Biochemist: What is the starting design, and how does it sit?

Structural biologist: It is a 93-residue minibinder against a bacterial hemerythrin-like domain-containing protein. Every structure and outcome here is a model's prediction, plausible but untested by experiment.

Biochemist: The target sequence is MENPAPLVWNDSLITGVAEIDEQHHILVHILNEAGEKLSRGANLDDYEAITHELLSYALYHFETEEALMQEYGYAQDEAPDAHRHEAEHRSFTQQVLAVREQLKAGILTPPDSLMAFLNDWLLRHIMLTDKRLAAFILARRCKAPGSS

The starting binder is QPFPSLRELLESGAKRFAEYFNFENLLEFIEKYGKRPRSRFSKRSFIRFYNRVRRGEDGKRVLREFKRENPEFDIEDFEEFLRELYEERRRRQ

A model of the two together, with the target as the first chain:
Amino acid sequence: MENPAPLVWNDSLITGVAEIDEQHHILVHILNEAGEKLSRGANLDDYEAITHELLSYALYHFETEEALMQEYGYAQDEAPDAHRHEAEHRSFTQQVLAVREQLKAGILTPPDSLMAFLNDWLLRHIMLTDKRLAAFILARRCKAPGSS
Amino acid sequence: QPFPSLRELLESGAKRFAEYFNFENLLEFIEKYGKRPRSRFSKRSFIRFYNRVRRGEDGKRVLREFKRENPEFDIEDFEEFLRELYEERRRRQ
């Protein structure tokens, strides 16, 4: 299987919550840069750097979303959805950590498999899960100035 | 000085800036300088500065806006931190 096509930032990815959208855009950049580097042939150091930066930014992004869940009452008023959302964050984190454990053993996840997983996860998480949180936030902001 | 100033890096483009100062480095900077009792910058504002440069906004303009929001931010601490990263990068190559 060839490496998947790069992600294309476009209006369908926009949730309407500016802070979430900004961070999603950066994650798309991070993933596309990872795909470019892996397509040129990557060694262990490249994999380590890619997965470390991705995980660092993703954890920051997850903290942002979970703080918004608390701020707007999503964790309380939509508890099953909030729990599933947080479980998706933990599952992604665990899967990236598993890739990093294999790197310590000198095992490189095939580039096309890694990028397919990362790209598919991000797109599905945005389109199915983050948009649900964002819709909830926007409904609560209905007189708030400067929503974007 | 053996390395470019922050201004020079911001003028060289988002890709070069990110290669020199990535998100891991940003978190390390915040850990080192954001815990000082008199730290006068918002973590959120600093990360937003990074995000805007990373996606290709004009780095000099974004830095000016950040400094306006954080007037007590010590640019010399940031430049010293960058110098340390450059020296570490050189030793590893």

Structural biologist: Two binder helices lie against a helical face of the target. From helix 3, F23 rests on the target's S56, Y57 and Y60, and E24 hydrogen-bonds to its H52. From helix 4, I47 meets the target's Y60, while N51 hydrogen-bonds to its Y57. The binder's R44, R54 and R55 pair with target glutamates.

Biochemist: The start is our incumbent, the best so far. What happens to a candidate with the binder mutations F23->I and L27->D?

Structural biologist: Computed binding drops sharply, and the model cannot place the binder reliably. Isoleucine replaces the ring lying on the target's tyrosines, while aspartate puts a charge where leucine grazes the target's S56. Either could be responsible.

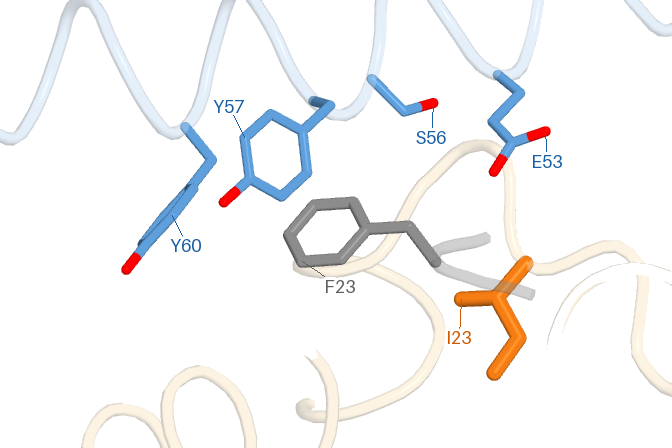
F23->I overlaid on the incumbent's pose near target S56, Y57 and Y60, with old side chains gray, new ones orange and target residues blue. Each close-up shows one of several predicted models, with close polar atoms joined by dashes; the text goes by what most predictions agree on, which may be fewer bonds.

Biochemist: What about A14->P, in helix 2?

Structural biologist: It is predicted to be harmless, with no gain either. Proline can disrupt a helix, but neither residue makes lasting contact with the target. The incumbent stays.

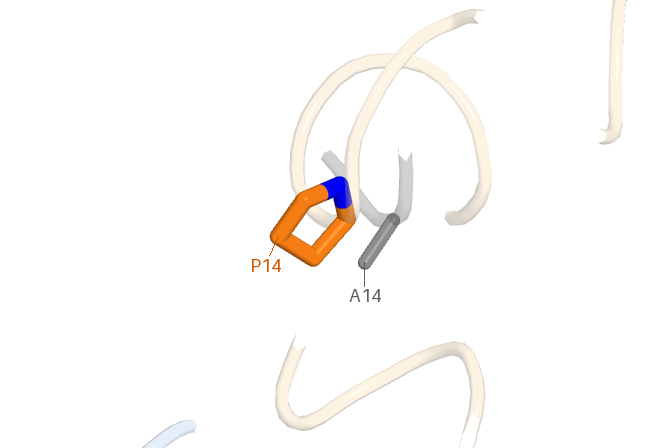
A14->P, with no target residue near enough to show.

Biochemist: And E24->D with N51->L?

Structural biologist: The pair is predicted to be very harmful, leaving no dependable binding pose. Aspartate has less reach toward the target's H52, and leucine cannot hydrogen-bond to its Y57. Their effects cannot be separated here.

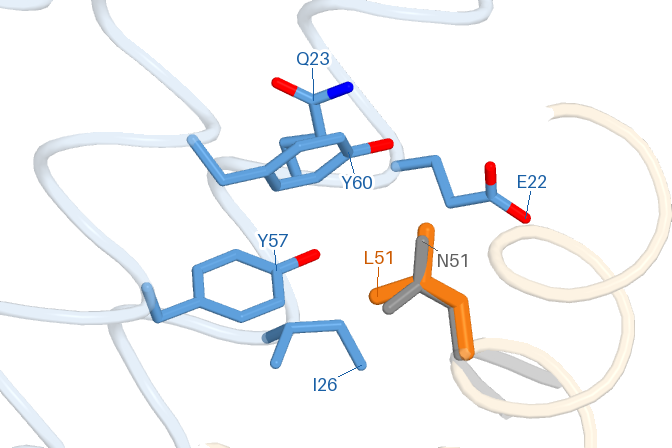
N51->L overlaid on the incumbent's pose, near target I26, Y57 and Y60.

Biochemist: Suppose helix 4 takes R44->Y, R48->F and Y50->F.

Structural biologist: Predicted binding weakens greatly, and the docking becomes uncertain. The arginines sit by the target's E19 and E22, the first in a salt bridge, and Y50 brushes its E53. Removing two positive charges and a hydroxyl plausibly suits these acids poorly.

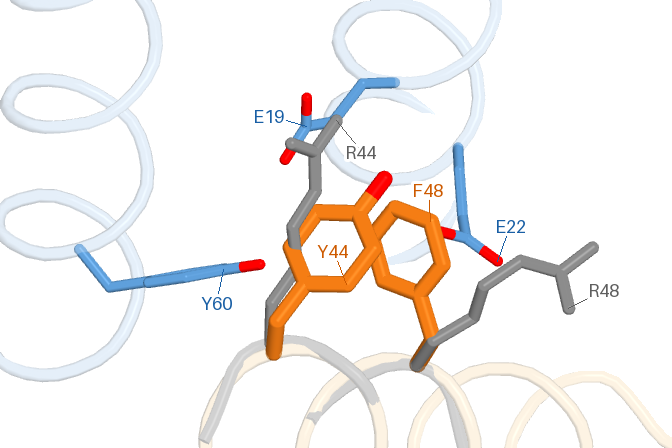
R44->Y and R48->F overlaid on the incumbent's pose, near target E19 and E22.

Biochemist: How does E24->S fare?

Structural biologist: Computed binding goes up a great deal, making this the incumbent. Serine gives up the hydrogen bond to the target's H52 but still packs against it. The binder's N22 now meets target E53, and its Y50 and N51 gain hydrogen bonds to target E53 and E22, respectively. A small, neutral residue probably lets the binder settle closer to the acidic E53.

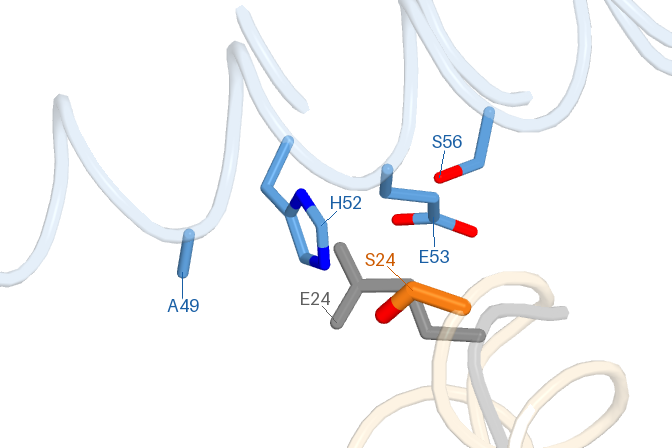
E24->S beside target H52, E53 and S56.

Biochemist: What do R55->S and D77->P do on top of that?

Structural biologist: They are predicted to strengthen binding, and both carry forward. Serine loses the salt bridge to the target's E22, and position 77, in helix 6, stays off the interface. The new hydrogen bonds from Y50 and N51 go, as does R54's bridge to target E53, but that glutamate now bonds to the binder's S24 and F23 backbone. This shift may explain the gain, though neither mutation can be credited alone.

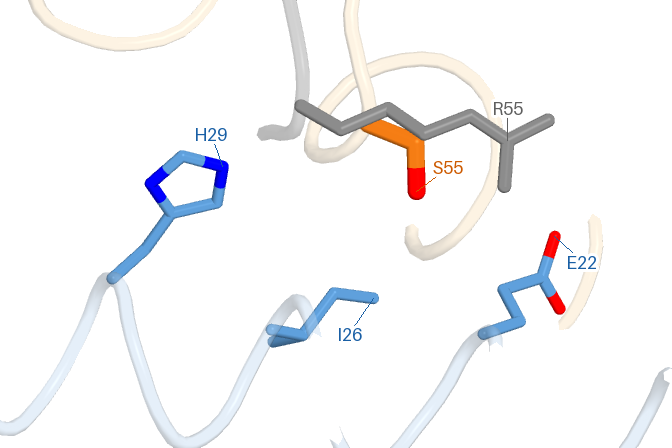
R55->S near target E22, I26 and H29.

Biochemist: Then Y50->H with S55->A?

Structural biologist: Computed binding falls steeply. Histidine loses tyrosine's light touch on the target's E53 and Y57, and alanine grazes only its I26. The binder's S24 also stops hydrogen-bonding to target E53, and R54's restored bridge there apparently does not compensate.

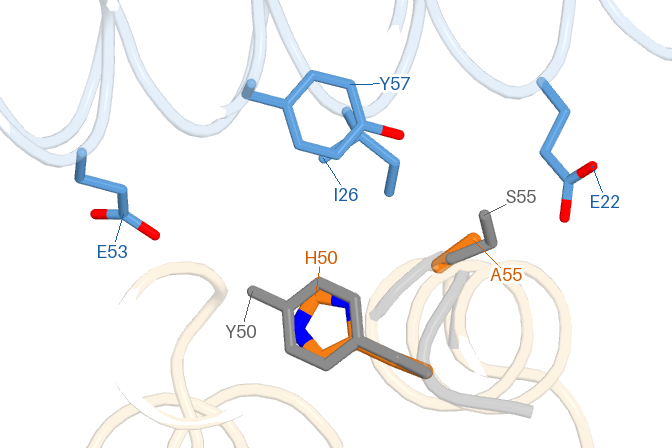
Y50->H and S55->A near target E22, I26, E53 and Y57.

Biochemist: What comes of N25->D, L26->A and R48->A?

Structural biologist: Together they are predicted to be helpful, and this candidate becomes the incumbent. Binder positions 25 and 26, in helix 3, have no steady target contact, and alanine at 48 gives up a salt bridge with the target's E22. The binder's S24 trades its bonds to target E53 for packing on H52. These contacts do not explain the gain.

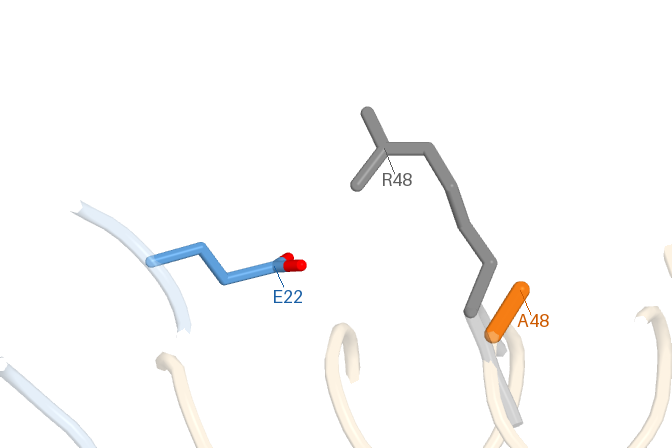
R48->A beside target E22.

Biochemist: Take L27->I together with N51->R.

Structural biologist: These are predicted to weaken binding severely, and no convincing complex emerges. The binder's N51 now packs on the target's I26 and hydrogen-bonds to both Y57 and Y60, a niche that arginine may overfill. Branching at 27, near the target's S56, could also contribute.

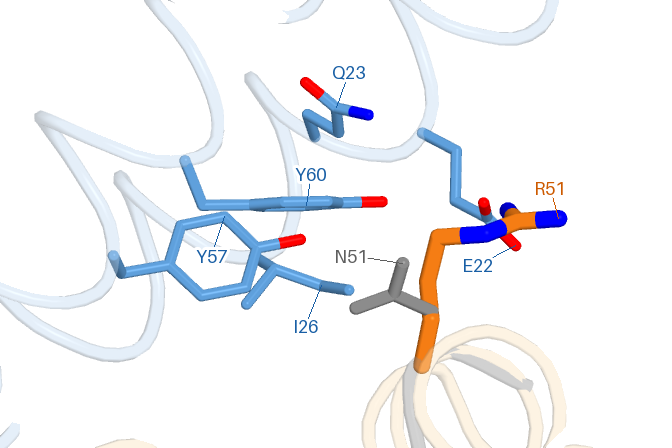
N51->R overlaid on the incumbent's pose, near target I26, Y57 and Y60.

Biochemist: And Y50->L by itself?

Structural biologist: It is predicted to be very harmful, with the binder's placement left unresolved. Tyrosine only skims the target's E53, so direct contact hardly explains this. It may support the binder's own shape, which would fit the poor showing of the candidates with phenylalanine or histidine there.

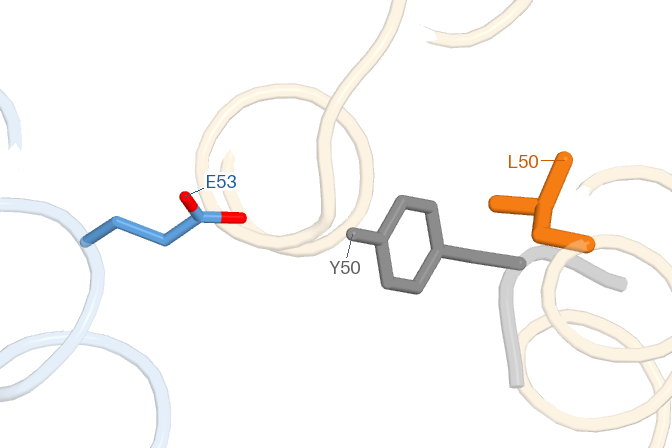
Y50->L beside target E53.

Biochemist: How about reversing a charge in helix 2, with K15->E?

Structural biologist: Computed binding is essentially unchanged, so the incumbent remains. Lysine packs on the target's E33 and bridges to its E36, whereas glutamate faces E36 with a like charge. The bridge seems dispensable, or perhaps S24's renewed bonds to target E53 offset its loss.

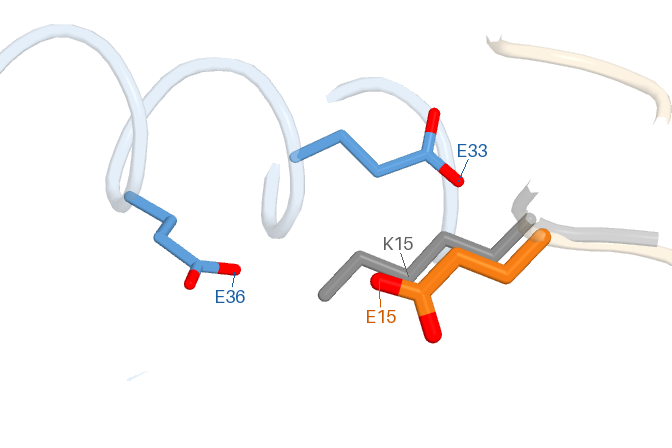
K15->E near target E33 and E36.

Biochemist: What of N22->Q and F23->L?

Structural biologist: Predicted binding plunges, and the model finds no trustworthy arrangement. Glutamine lengthens a loop residue resting on the target's E53. Leucine remains hydrophobic but lacks phenylalanine's flat face for the target's tyrosines. Either might dislodge this end of helix 3.

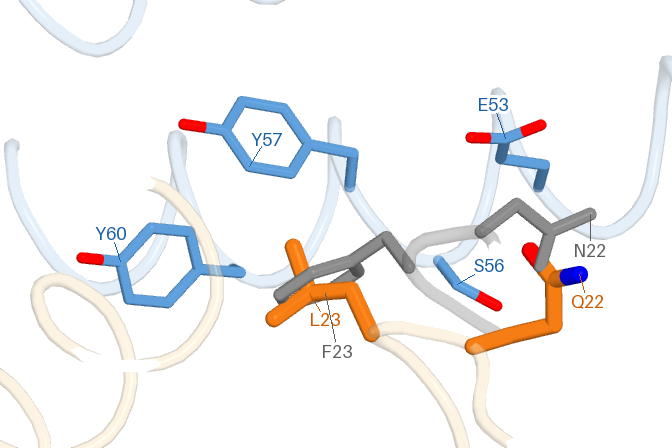
N22->Q and F23->L near target E53, S56, Y57 and Y60.

Biochemist: And F23->L paired with S24->E?

Structural biologist: This is predicted to do great harm, leaving the pose in doubt. The ring is missing, and glutamate returns beside the target's H52 and E53, where the earlier single mutation favors serine. Both probably cost something.

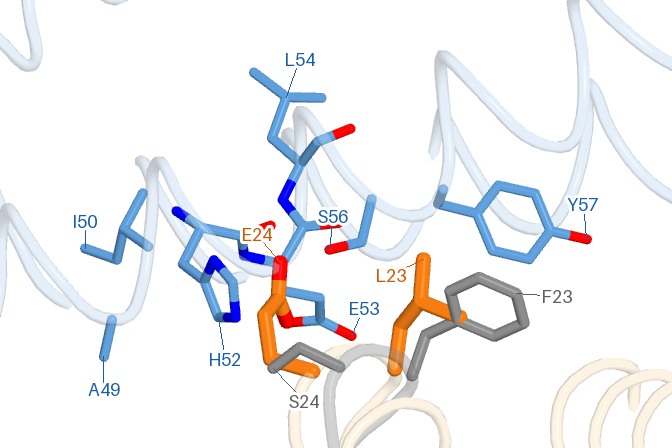
F23->L and S24->E overlaid on the incumbent's pose, near target H52, E53 and Y57.

Biochemist: What happens with R54->K and R92->S?

Structural biologist: Computed binding goes down a long way. Lysine keeps arginine's packing on the target's I26 and its bridge to E33, and position 92, in helix 6, is off the interface. The binder's N51 loses its bond to target Y60, but other contacts form, so the size of the drop is unexplained.

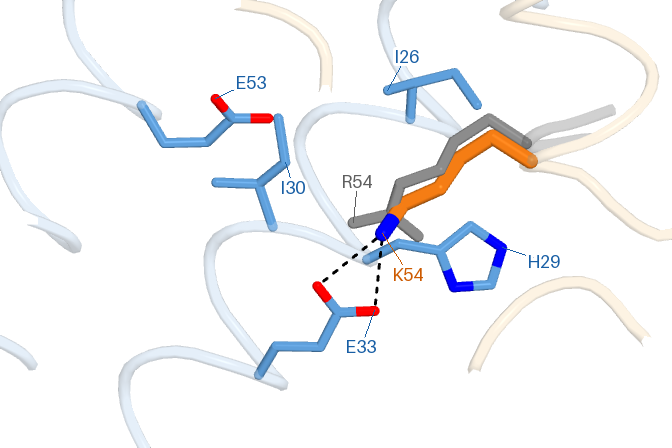
R54->K near target I26, H29 and E33.

Biochemist: And K15->N with R54->Y?

Structural biologist: They are predicted to weaken binding greatly. Tyrosine packs on the target's I26 and hydrogen-bonds to its H29, which asparagine just grazes, but the bridges to target E33 and E36 disappear. Since position 15 tolerates even glutamate, losing R54 is the likelier cause.

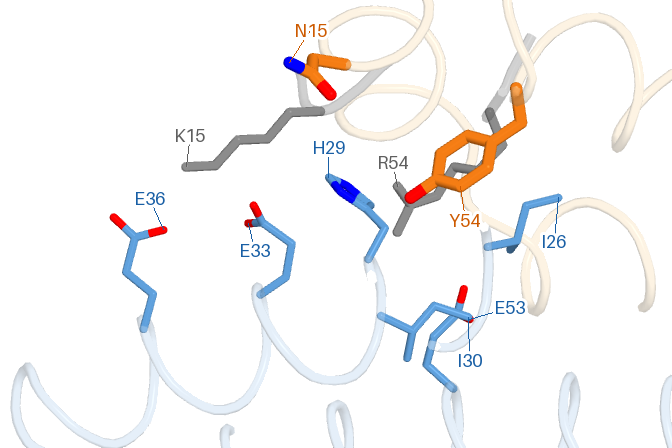
K15->N and R54->Y near target I26, H29, E33 and E36.

Biochemist: What does N51->M do alone?

Structural biologist: Predicted binding collapses, along with confidence in the pose. Methionine could pack on the target's I26 but cannot replace the amide's hydrogen bonds to Y57 and Y60. This niche seems to need more than hydrophobic bulk.

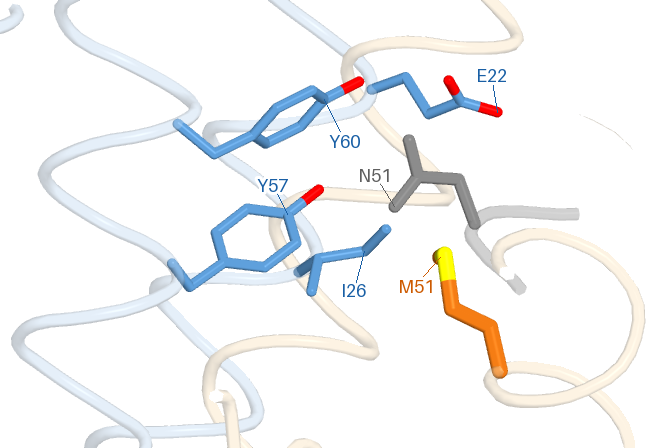
N51->M overlaid on the incumbent's pose, near target I26, Y57 and Y60.

Biochemist: Consider A18->I, A48->R and N51->D.

Structural biologist: Computed binding goes down sharply. Isoleucine, in helix 2, brushes the target's E33, and arginine finds no steady partner. Aspartate keeps the hydrogen bond to target Y57 but not Y60, and the binder's K15 and R54 lose their salt bridges. Extra negative charge may suit this acidic face badly, though no mutation is isolated.

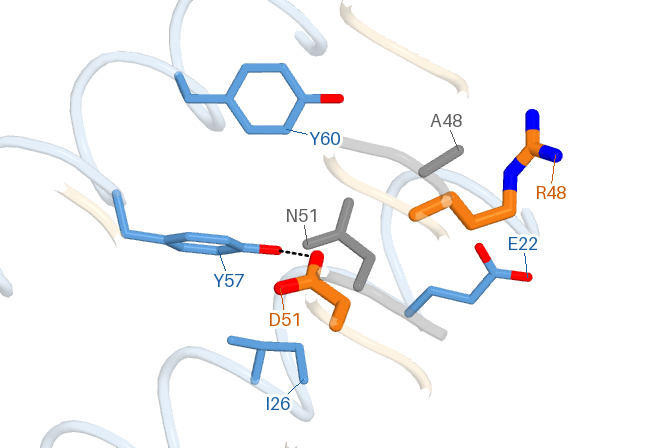
A48->R and N51->D near target E22, I26, Y57 and Y60.

Biochemist: And F23->M with R52->W?

Structural biologist: The combination is predicted to be highly harmful, giving no well-defined complex. Flexible methionine replaces the ring on the target's tyrosines, and bulky tryptophan replaces a helix 4 arginine at the fringe of the target's E22. Either could matter.

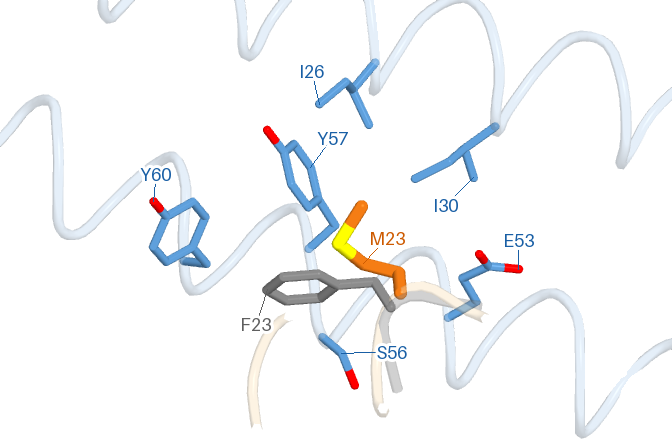
F23->M near target S56, Y57 and Y60.

Biochemist: Which design is best overall?

Structural biologist: The one carrying E24->S, N25->D, L26->A, R48->A, R55->S and D77->P. It is predicted to bind far better than the start, with a confidently modelled interface.

Its sequence is QPFPSLRELLESGAKRFAEYFNFSDALEFIEKYGKRPRSRFSKRSFIAFYNRVRSGEDGKRVLREFKRENPEFDIEPFEEFLRELYEERRRRQ

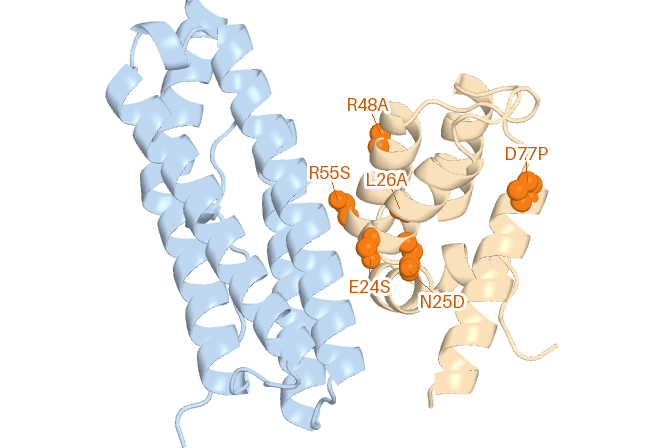
The final complex, with the target pale blue, the binder pale orange and mutated side chains as orange spheres.

Biochemist: So what does this target want from a binder?

Structural biologist: The predictions favor phenylalanine at binder position 23 against the target's S56, Y57 and Y60, although its replacements always come with another mutation. They favor a small, neutral serine at 24 beside target H52 and E53, and asparagine at 51 bonding to both tyrosines. Arginine at 54, spanning target I26 and E33, looks preferable, as does tyrosine at 50 despite its slight contact. The binder's I47 also packs on target Y60, but is never varied.

They disfavor glutamate at 24, leucine at 50, long or hydrophobic residues at 51, and probably losing the ring at 23. Salt bridges from 15, 48 and 55 appear optional: even on this acidic surface, a good fit around the tyrosines seems to matter more than pairing every charge.